# Notebook: a nanobody against phosphonoacetate hydrolase

The target is a bacterial phosphonoacetate hydrolase, possibly one domain of it.

Target sequence: MNAAPACPQCSMENTYPDGALYVCADCGHEWSKAVGIDTASDPESSVVRDANGNVLSDGDSVVLAKDLRVKGSSITLKMGTRVKNIRIVGGDHEIDCKTDAGSFMLKACFLKKA

Starting nanobody, numbered sequentially along the chain: QVQLVESGGGLVQAGDSLTLSCAASGRISSNYNVGWFRQHPGKEREFVASINWRYGTTYYADSVKGRFTISRDDVKNMVYLQMNSLKPEDTAVYYCAAVENRYVDDDPDDDYYWGQGTQVTVSS

The predicted pose of the binder on its target:
Amino acid sequence: MNAAPACPQCSMENTYPDGALYVCADCGHEWSKAVGIDTASDPESSVVRDANGNVLSDGDSVVLAKDLRVKGSSITLKMGTRVKNIRIVGGDHEIDCKTDAGSFMLKACFLKKA
Amino acid sequence: QVQLVESGGGLVQAGDSLTLSCAASGRISSNYNVGWFRQHPGKEREFVASINWRYGTTYYADSVKGRFTISRDDVKNMVYLQMNSLKPEDTAVYYCAAVENRYVDDDPDDDYYWGQGTQVTVSS
């Protein structure tokens, strides 16, 4: 067993430090090295908020506030599309979700809490 | 850490065919869409075609459907764009591009790896 923390996204322990971040070698997820600190250690800087400023948490339902493009494709997710059971993850696309069209990463600023 | 190098551009006449190639160096993950954008003079880049690396699913802009075909060789890390029935309106710089296929946002150029571009000119 290595001393590096398990990946918060996939729970695999194949992680390594890279600068200020940990990186999961299995899924590619990156998160802060703030070991032992939850996402609320600095509530204003670590809290994920929707387009209206509402706090988003794991399990919430949201709707898209605008039409968004699936990158590298001709697929557009329409404004008002409902997404359930979101997961808050690190990075610039804070929201991991599963839909009928697949698993996607979204920015919270394009979402409204349902 | 994906580098993309395009080739195959040139000057052709309307109605001709041309094949663009894109050589990828580095590791292309199954989570990537790899494909082509083009930029007409004085305009923003526009999506042309792409292929999902894991499943081979293809996507096309309406303006090229039926004329262009995208394909890949995942052993050689190559992506090809076969362009048939070319029109003067297809004149543009064609860019190979790669992006993780899970990302959804409103900025079509952000988070992509880009090639340097290859010129395609279709004379009437």

All structures and binding changes reported here are a computational model's predictions; none has been observed in an experiment.

## Trial 1: Asp111Pro

The first replacement is in CDR3 of the nanobody, where acidic Asp111 becomes proline. The variant underperforms the starting design in silico, so the starting design remains the baseline. The model settles on no trustworthy placement for either one, so contacts cannot explain the drop. Proline removes a negative charge and stiffens the backbone, and either change could plausibly hurt.

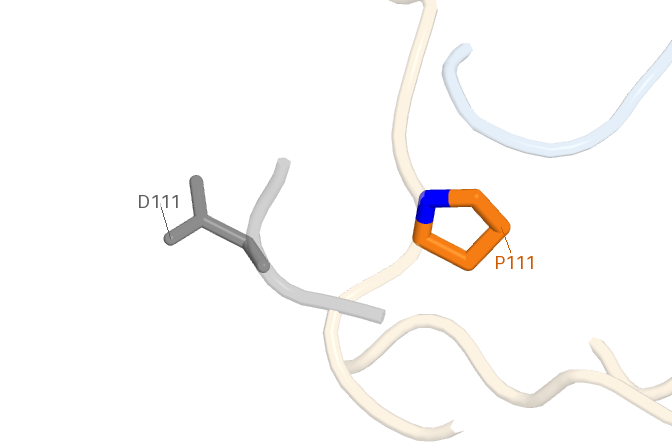
Close-up of Asp111Pro, with the old side chain gray, the new one orange and target residues, where drawn, blue; here none is close enough to draw. Only one of the repeated predictions is pictured each time, with dashes for its possible hydrogen bonds; the text counts only contacts that most of the models share.

## Trial 2: Val104His

Also in CDR3, Val104 gives way to histidine, a polar ring in place of a small greasy side chain. The replacement is predicted to be deleterious, and the baseline stays unchanged. Again neither version has a dependable placement, so the reason stays open. One inference is that this position prefers a nonpolar side chain.

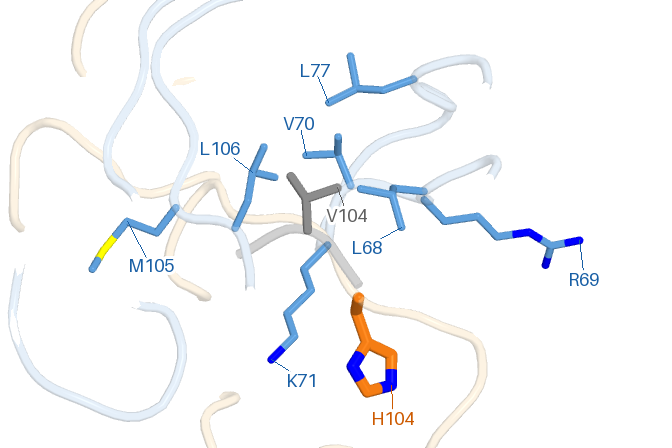
Close-up of Val104His near target residues Leu68, Val70, Leu77, Met105 and Leu106.

## Trial 3: Val104Ile

The same CDR3 valine now becomes isoleucine, which stays aliphatic but is slightly larger. This variant scores above the starting design and becomes the baseline. It also brings a placement the model trusts. Ile104 nestles against the target's Leu68, Val70, Phe104 and Leu106, while its backbone hydrogen-bonds to His93 and to the backbone of Met105. Extra nonpolar surface probably suits this greasy patch, where a polar histidine would fit less naturally.

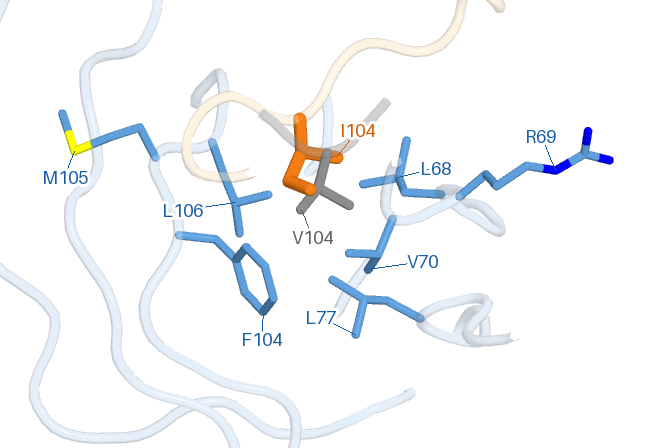
Close-up of Val104Ile with target residues Leu68, Val70, Phe104, Met105 and Leu106.

## Trial 4: Tyr103His

Next to Ile104 in CDR3, the binder's Tyr103 is exchanged for histidine. The change is predicted to be roughly neutral, and the baseline is kept. Tyr103 rests on the target's His93 and Met105, and His103 does the same. Elsewhere, the binder's Asp105 trades a salt bridge with Lys107 for one with Lys71. Both side chains are aromatic, which may be why the smaller ring serves about as well.

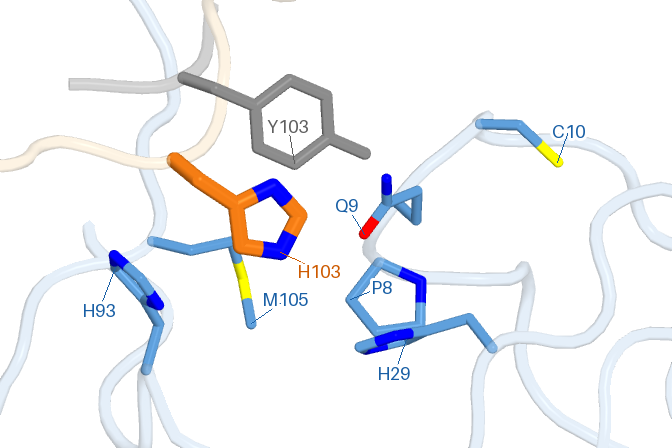
Close-up of Tyr103His beside target residues His93 and Met105.

## Trial 5: Asn101Ala

In CDR3, Asn101 is trimmed to alanine, losing its polar group. The variant outperforms the baseline in silico and replaces it. Position 101 itself hardly changes: both side chains make only light contact with the target's Val70, Lys71 and Phe104. The differences lie nearby. Ile104 now also reaches Phe110, and Asp105 moves its salt bridge from Lys107 to Lys71, against which it also rests. A small nonpolar side chain may simply sit more comfortably here than a polar one that makes no hydrogen bond to the target.

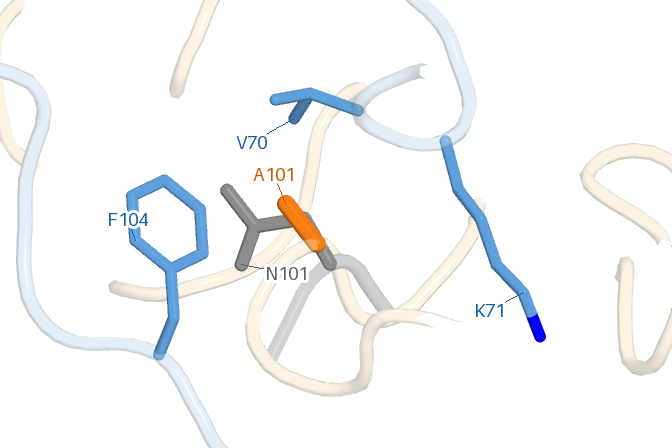
Close-up of Asn101Ala with target residues Val70, Lys71 and Phe104.

## Trial 6: Asn33Glu

Attention moves to CDR1, where Asn33 is replaced by glutamate, which is longer and negatively charged. Binding is predicted to diminish greatly, and the baseline stands. In the baseline, the Asn33 side chain hydrogen-bonds to the backbone of the target's Lys71 and lies against Gly72. With Glu33, the model no longer finds a placement it trusts. The longer, charged side chain probably cannot stand in for asparagine, even with a lysine close by.

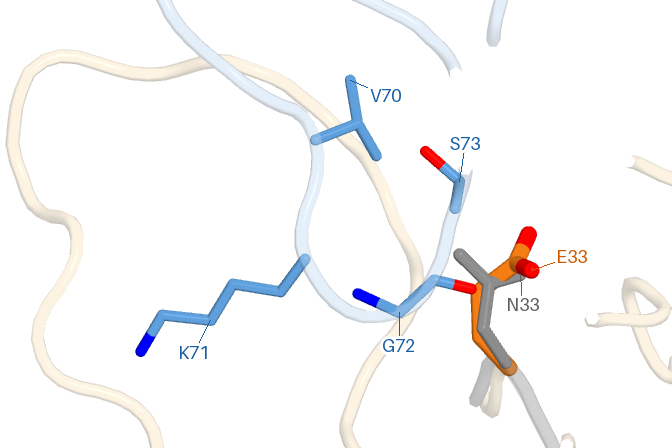
Close-up of Asn33Glu, laid onto the earlier design's pose, with target residues Val70, Lys71, Gly72 and Ser73.

## Trial 7: Ala101Leu

Back in CDR3, the alanine now at position 101 is enlarged to leucine. The variant scores far below the baseline, which is retained. Ala101 only grazes Val70, Lys71 and Phe104 of the target, and with Leu101 the confident placement disappears. Since leucine is also nonpolar, size is the likelier problem: there may be little spare room here.

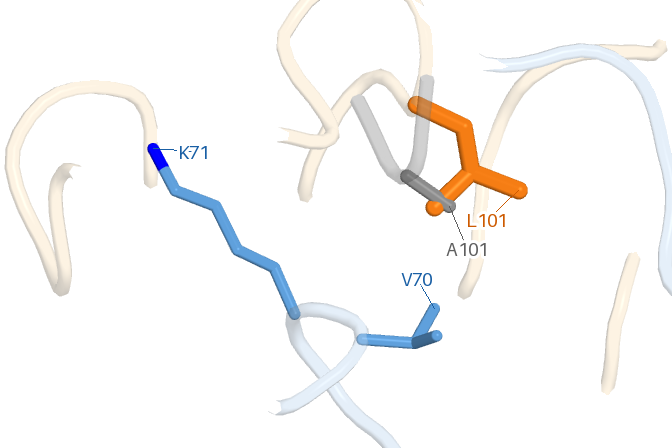
Close-up of Ala101Leu, laid onto the earlier design's pose, with target residues Val70 and Lys71.

## Trial 8: Asn33Trp

CDR1 position 33 is tried again, this time with tryptophan, a large aromatic side chain. Affinity is expected to fall sharply, so the baseline does not move. The asparagine's hydrogen bond to the backbone of Lys71 and its contact with Gly72 have no reliable counterpart, because the model again commits to no placement. With glutamate failing as well, the inference is that a compact, uncharged polar side chain suits this spot.

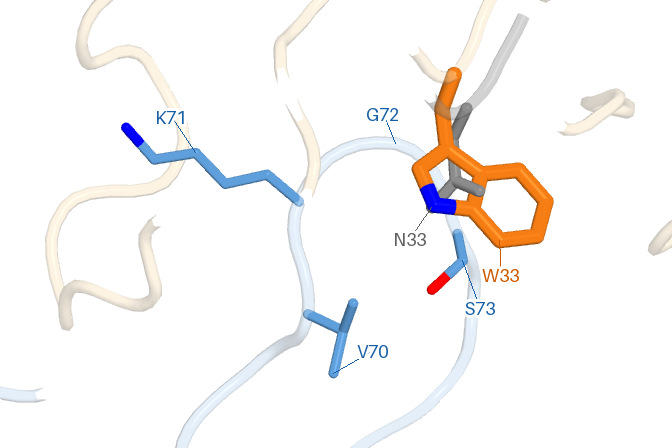
Close-up of Asn33Trp near target residues Val70, Lys71, Gly72 and Ser73.

## Trial 9: Asp110Thr

Late in CDR3, Asp110 becomes threonine, exchanging a charge for a hydroxyl. This replacement is predicted to boost binding, and the variant is the new baseline. The backbone of residue 110 hydrogen-bonds to the target's Lys71 both before and after, while the threonine side chain adds a hydrogen bond of its own to that lysine. This extra bond is a plausible source of the gain, despite the lost negative charge.

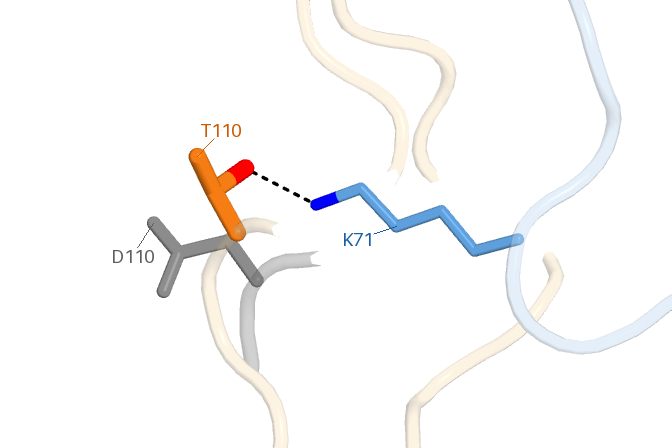
Close-up of Asp110Thr with target residue Lys71.

## Trial 10: Tyr112Asn

Near the end of CDR3, Tyr112 is swapped for asparagine, which is polar but has no ring. The variant scores below the baseline and is set aside. Tyr112 lies against the target's Gly72 and hydrogen-bonds to its backbone through the side chain; Asn112 hydrogen-bonds to Lys71 instead. Farther off, Ile104 loses its contacts with Leu77 and Phe110, while Arg102 gains a hydrogen bond to the backbone of Ser103. Losing the broad aromatic surface probably costs more than the new hydrogen bonds return.

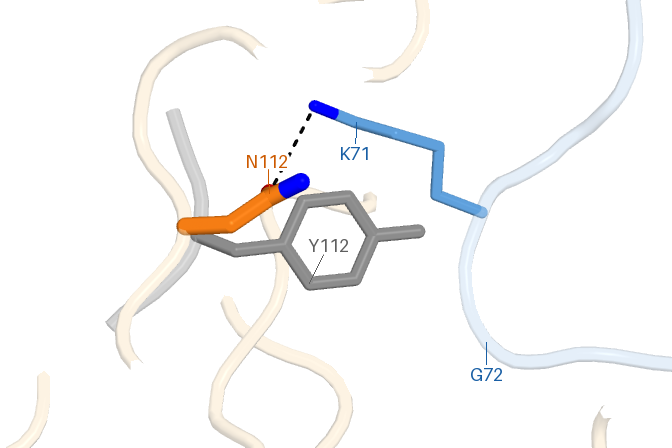
Close-up of Tyr112Asn with target residues Lys71 and Gly72.

## Trial 11: Tyr59Arg and Tyr112Trp

Two replacements arrive together: Tyr59 in CDR2 becomes arginine, and Tyr112 in CDR3 becomes tryptophan. The pair is predicted to be strongly deleterious, and the baseline holds. Tyr59 sits on the target's Ser73 and Ile75; Arg59 touches Ser73 and Ser74 but not Ile75. Trp112 keeps the contact with Gly72 but loses the hydrogen bond to its backbone. The whole nanobody also shifts, and framework Phe47 leaves Gly72, Ser73 and Ser74. The result cannot be assigned to either replacement alone.

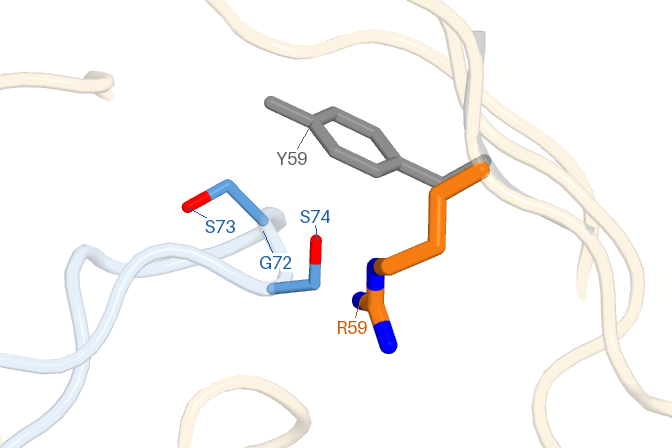
Close-up of Tyr59Arg from the double variant, with target residues Gly72, Ser73 and Ser74.

## Trial 12: Glu100Asn and Asp109Tyr

Another pair, both in CDR3, turns Glu100 into asparagine and Asp109 into tyrosine, removing two negative charges. Together they outperform the baseline in silico and are carried forward. Glu100 only brushes the target's Lys71; Asn100 brushes Cys27 and Gly28 as well. Asp109 has no lasting contact with the target, whereas Tyr109 lightly touches Arg69. Such faint contacts do not really explain the gain, and the share owed to each replacement is unknown.

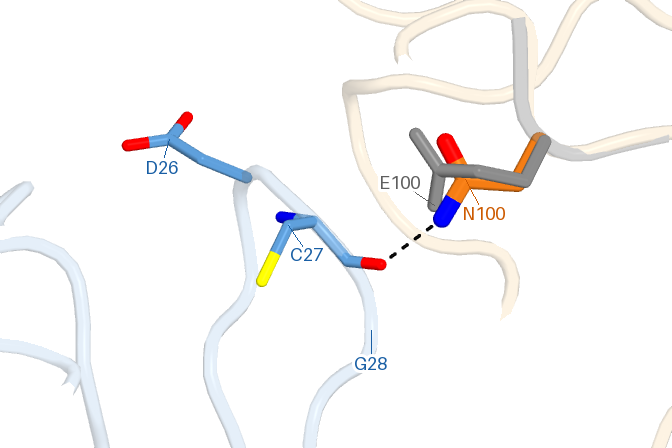
Close-up of Glu100Asn from the double variant, with target residues Asp26, Cys27 and Gly28.

## Trial 13: Tyr103Trp

CDR3 position 103 returns, with tyrosine replaced by the bulkier tryptophan. The variant falls far below the baseline in the predictions and is dropped. Trp103 still rests on the target's His93 and Met105, and it even adds contact and a backbone-to-backbone hydrogen bond with Lys71. Meanwhile, the binder's Asp111 loses its salt bridge with that same lysine. As histidine was tolerated here, excess size is a reasonable suspect.

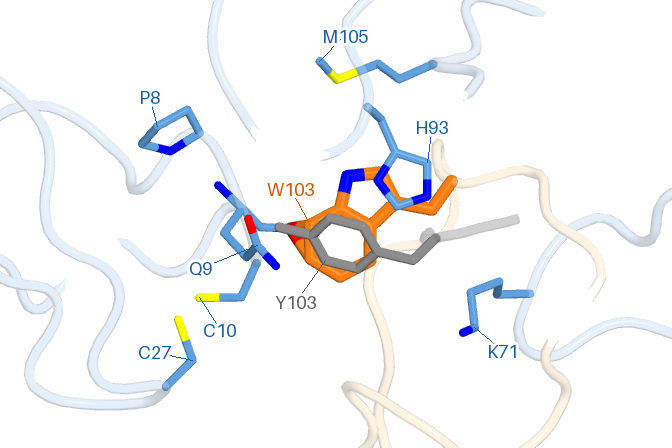
Close-up of Tyr103Trp with target residues Cys27, Lys71, His93 and Met105.

## Trial 14: Asn100Asp

The asparagine recently placed at CDR3 position 100 becomes aspartate, restoring a negative charge. The effect is predicted to be about neutral, and the baseline remains. Asp100 keeps a light touch on the target's Lys71 but leaves Cys27 and Gly28. Nearby, Arg102 gives up its salt bridge with Asp96 and its contact with Met105, while Asp105 gains a salt bridge with Lys107. These gains and losses may roughly cancel out.

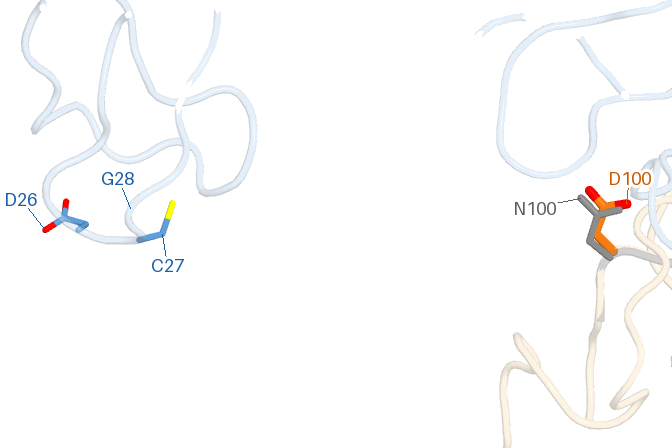
Close-up of Asn100Asp with target residues Asp26, Cys27 and Gly28.

## Trial 15: Pro108Ser

In CDR3, Pro108 is replaced by serine, which is smaller, polar and more flexible. The variant is expected to have reduced affinity, so the baseline carries on. Pro108 rests on the target's Arg69. Ser108 loses that contact, though its backbone hydrogen-bonds to Lys71 and the binder's Tyr32 gains a hydrogen bond to Glu30. The new bonds evidently do not compensate in the model, perhaps because the loop loses proline's stiffness.

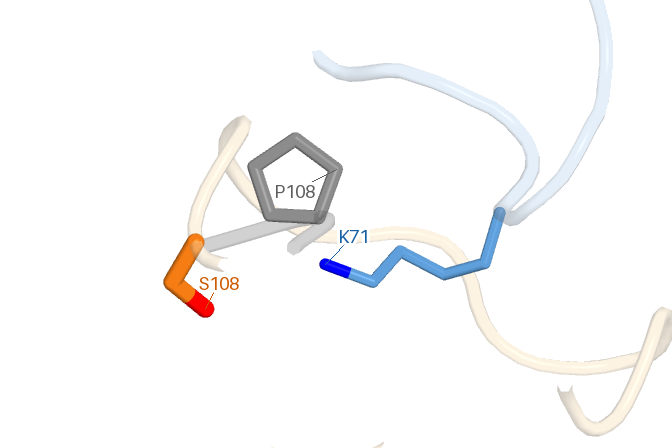
Close-up of Pro108Ser with target residue Lys71.

## Trial 16: Asp105Ile

Finally, Asp105 in CDR3 becomes isoleucine, exchanging a charge for a greasy side chain. Binding is predicted to diminish severely, and the baseline is unchanged. Asp105 lies against the target's Lys71, forms a salt bridge with it and hydrogen-bonds to His93. Ile105 still touches Lys71 but has neither polar interaction. Losing the charge opposite a lysine is the likely cause.

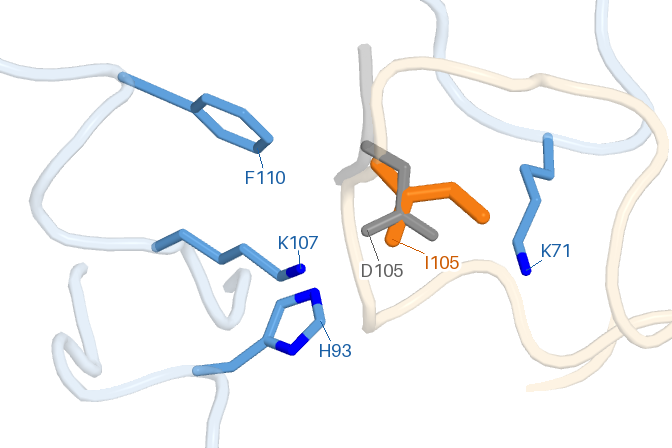
Close-up of Asp105Ile with target residues Lys71, His93, Lys107 and Phe110.

## The best design

The overall best is the variant from Trial 12, which combines Val104Ile, Asn101Ala, Asp110Thr, Glu100Asn and Asp109Tyr. It is predicted to bind far better than the starting nanobody, and the model is confident in its interface.

Final sequence: QVQLVESGGGLVQAGDSLTLSCAASGRISSNYNVGWFRQHPGKEREFVASINWRYGTTYYADSVKGRFTISRDDVKNMVYLQMNSLKPEDTAVYYCAAVNARYIDDDPYTDYYWGQGTQVTVSS

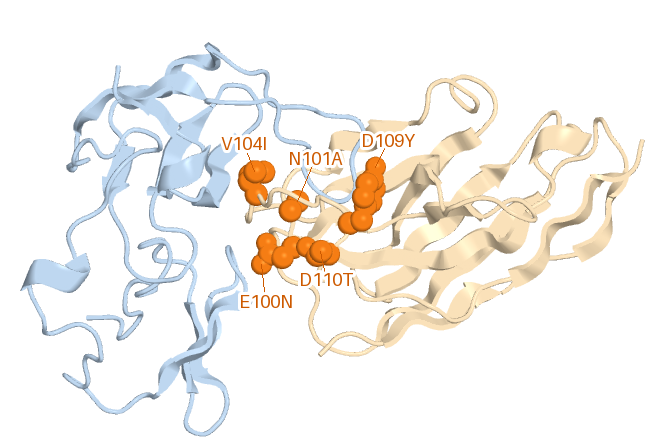
The whole final complex, with the target pale blue, the binder pale orange and the side chains that differ from the start shown as orange spheres.

## What this target wants from a binder

The predictions favor a CDR3 that pairs a greasy anchor with acidic and polar neighbors. At 104, an aliphatic side chain suits the target's Leu68, Val70, Leu77, Phe104, Leu106 and Phe110; isoleucine is preferred to valine, and histidine is disfavored. At 105, an acid facing Lys71 and His93 matters greatly, and a greasy replacement is costly.

Around these, fit seems decisive. Position 101 favors small alanine over asparagine and especially over leucine. Position 103 accepts tyrosine or histidine but not tryptophan. In CDR1, Asn33 reaches the backbone of Lys71 and Gly72, and neither a charged nor a bulky substitute is tolerated.

Threonine at 110 adds a useful hydrogen bond to Lys71, proline at 108 is better kept, and tyrosine at 112 is preferred to asparagine. Tryptophan at 112 and arginine at 59 were tried only together, so the advice to keep both tyrosines there is less certain. The benefit of Asn100 with Tyr109 is likewise shared, though aspartate at 100 does about as well as asparagine. Proline at 111 is disfavored, and Asp111 forms a salt bridge with Lys71 in the final model.

Arg102, which pairs with Asp96, and Asp106, which pairs with Lys66, also look valuable, but neither was varied. Overall, the predictions advise against adding bulk at tight positions or giving up the acid that faces Lys71.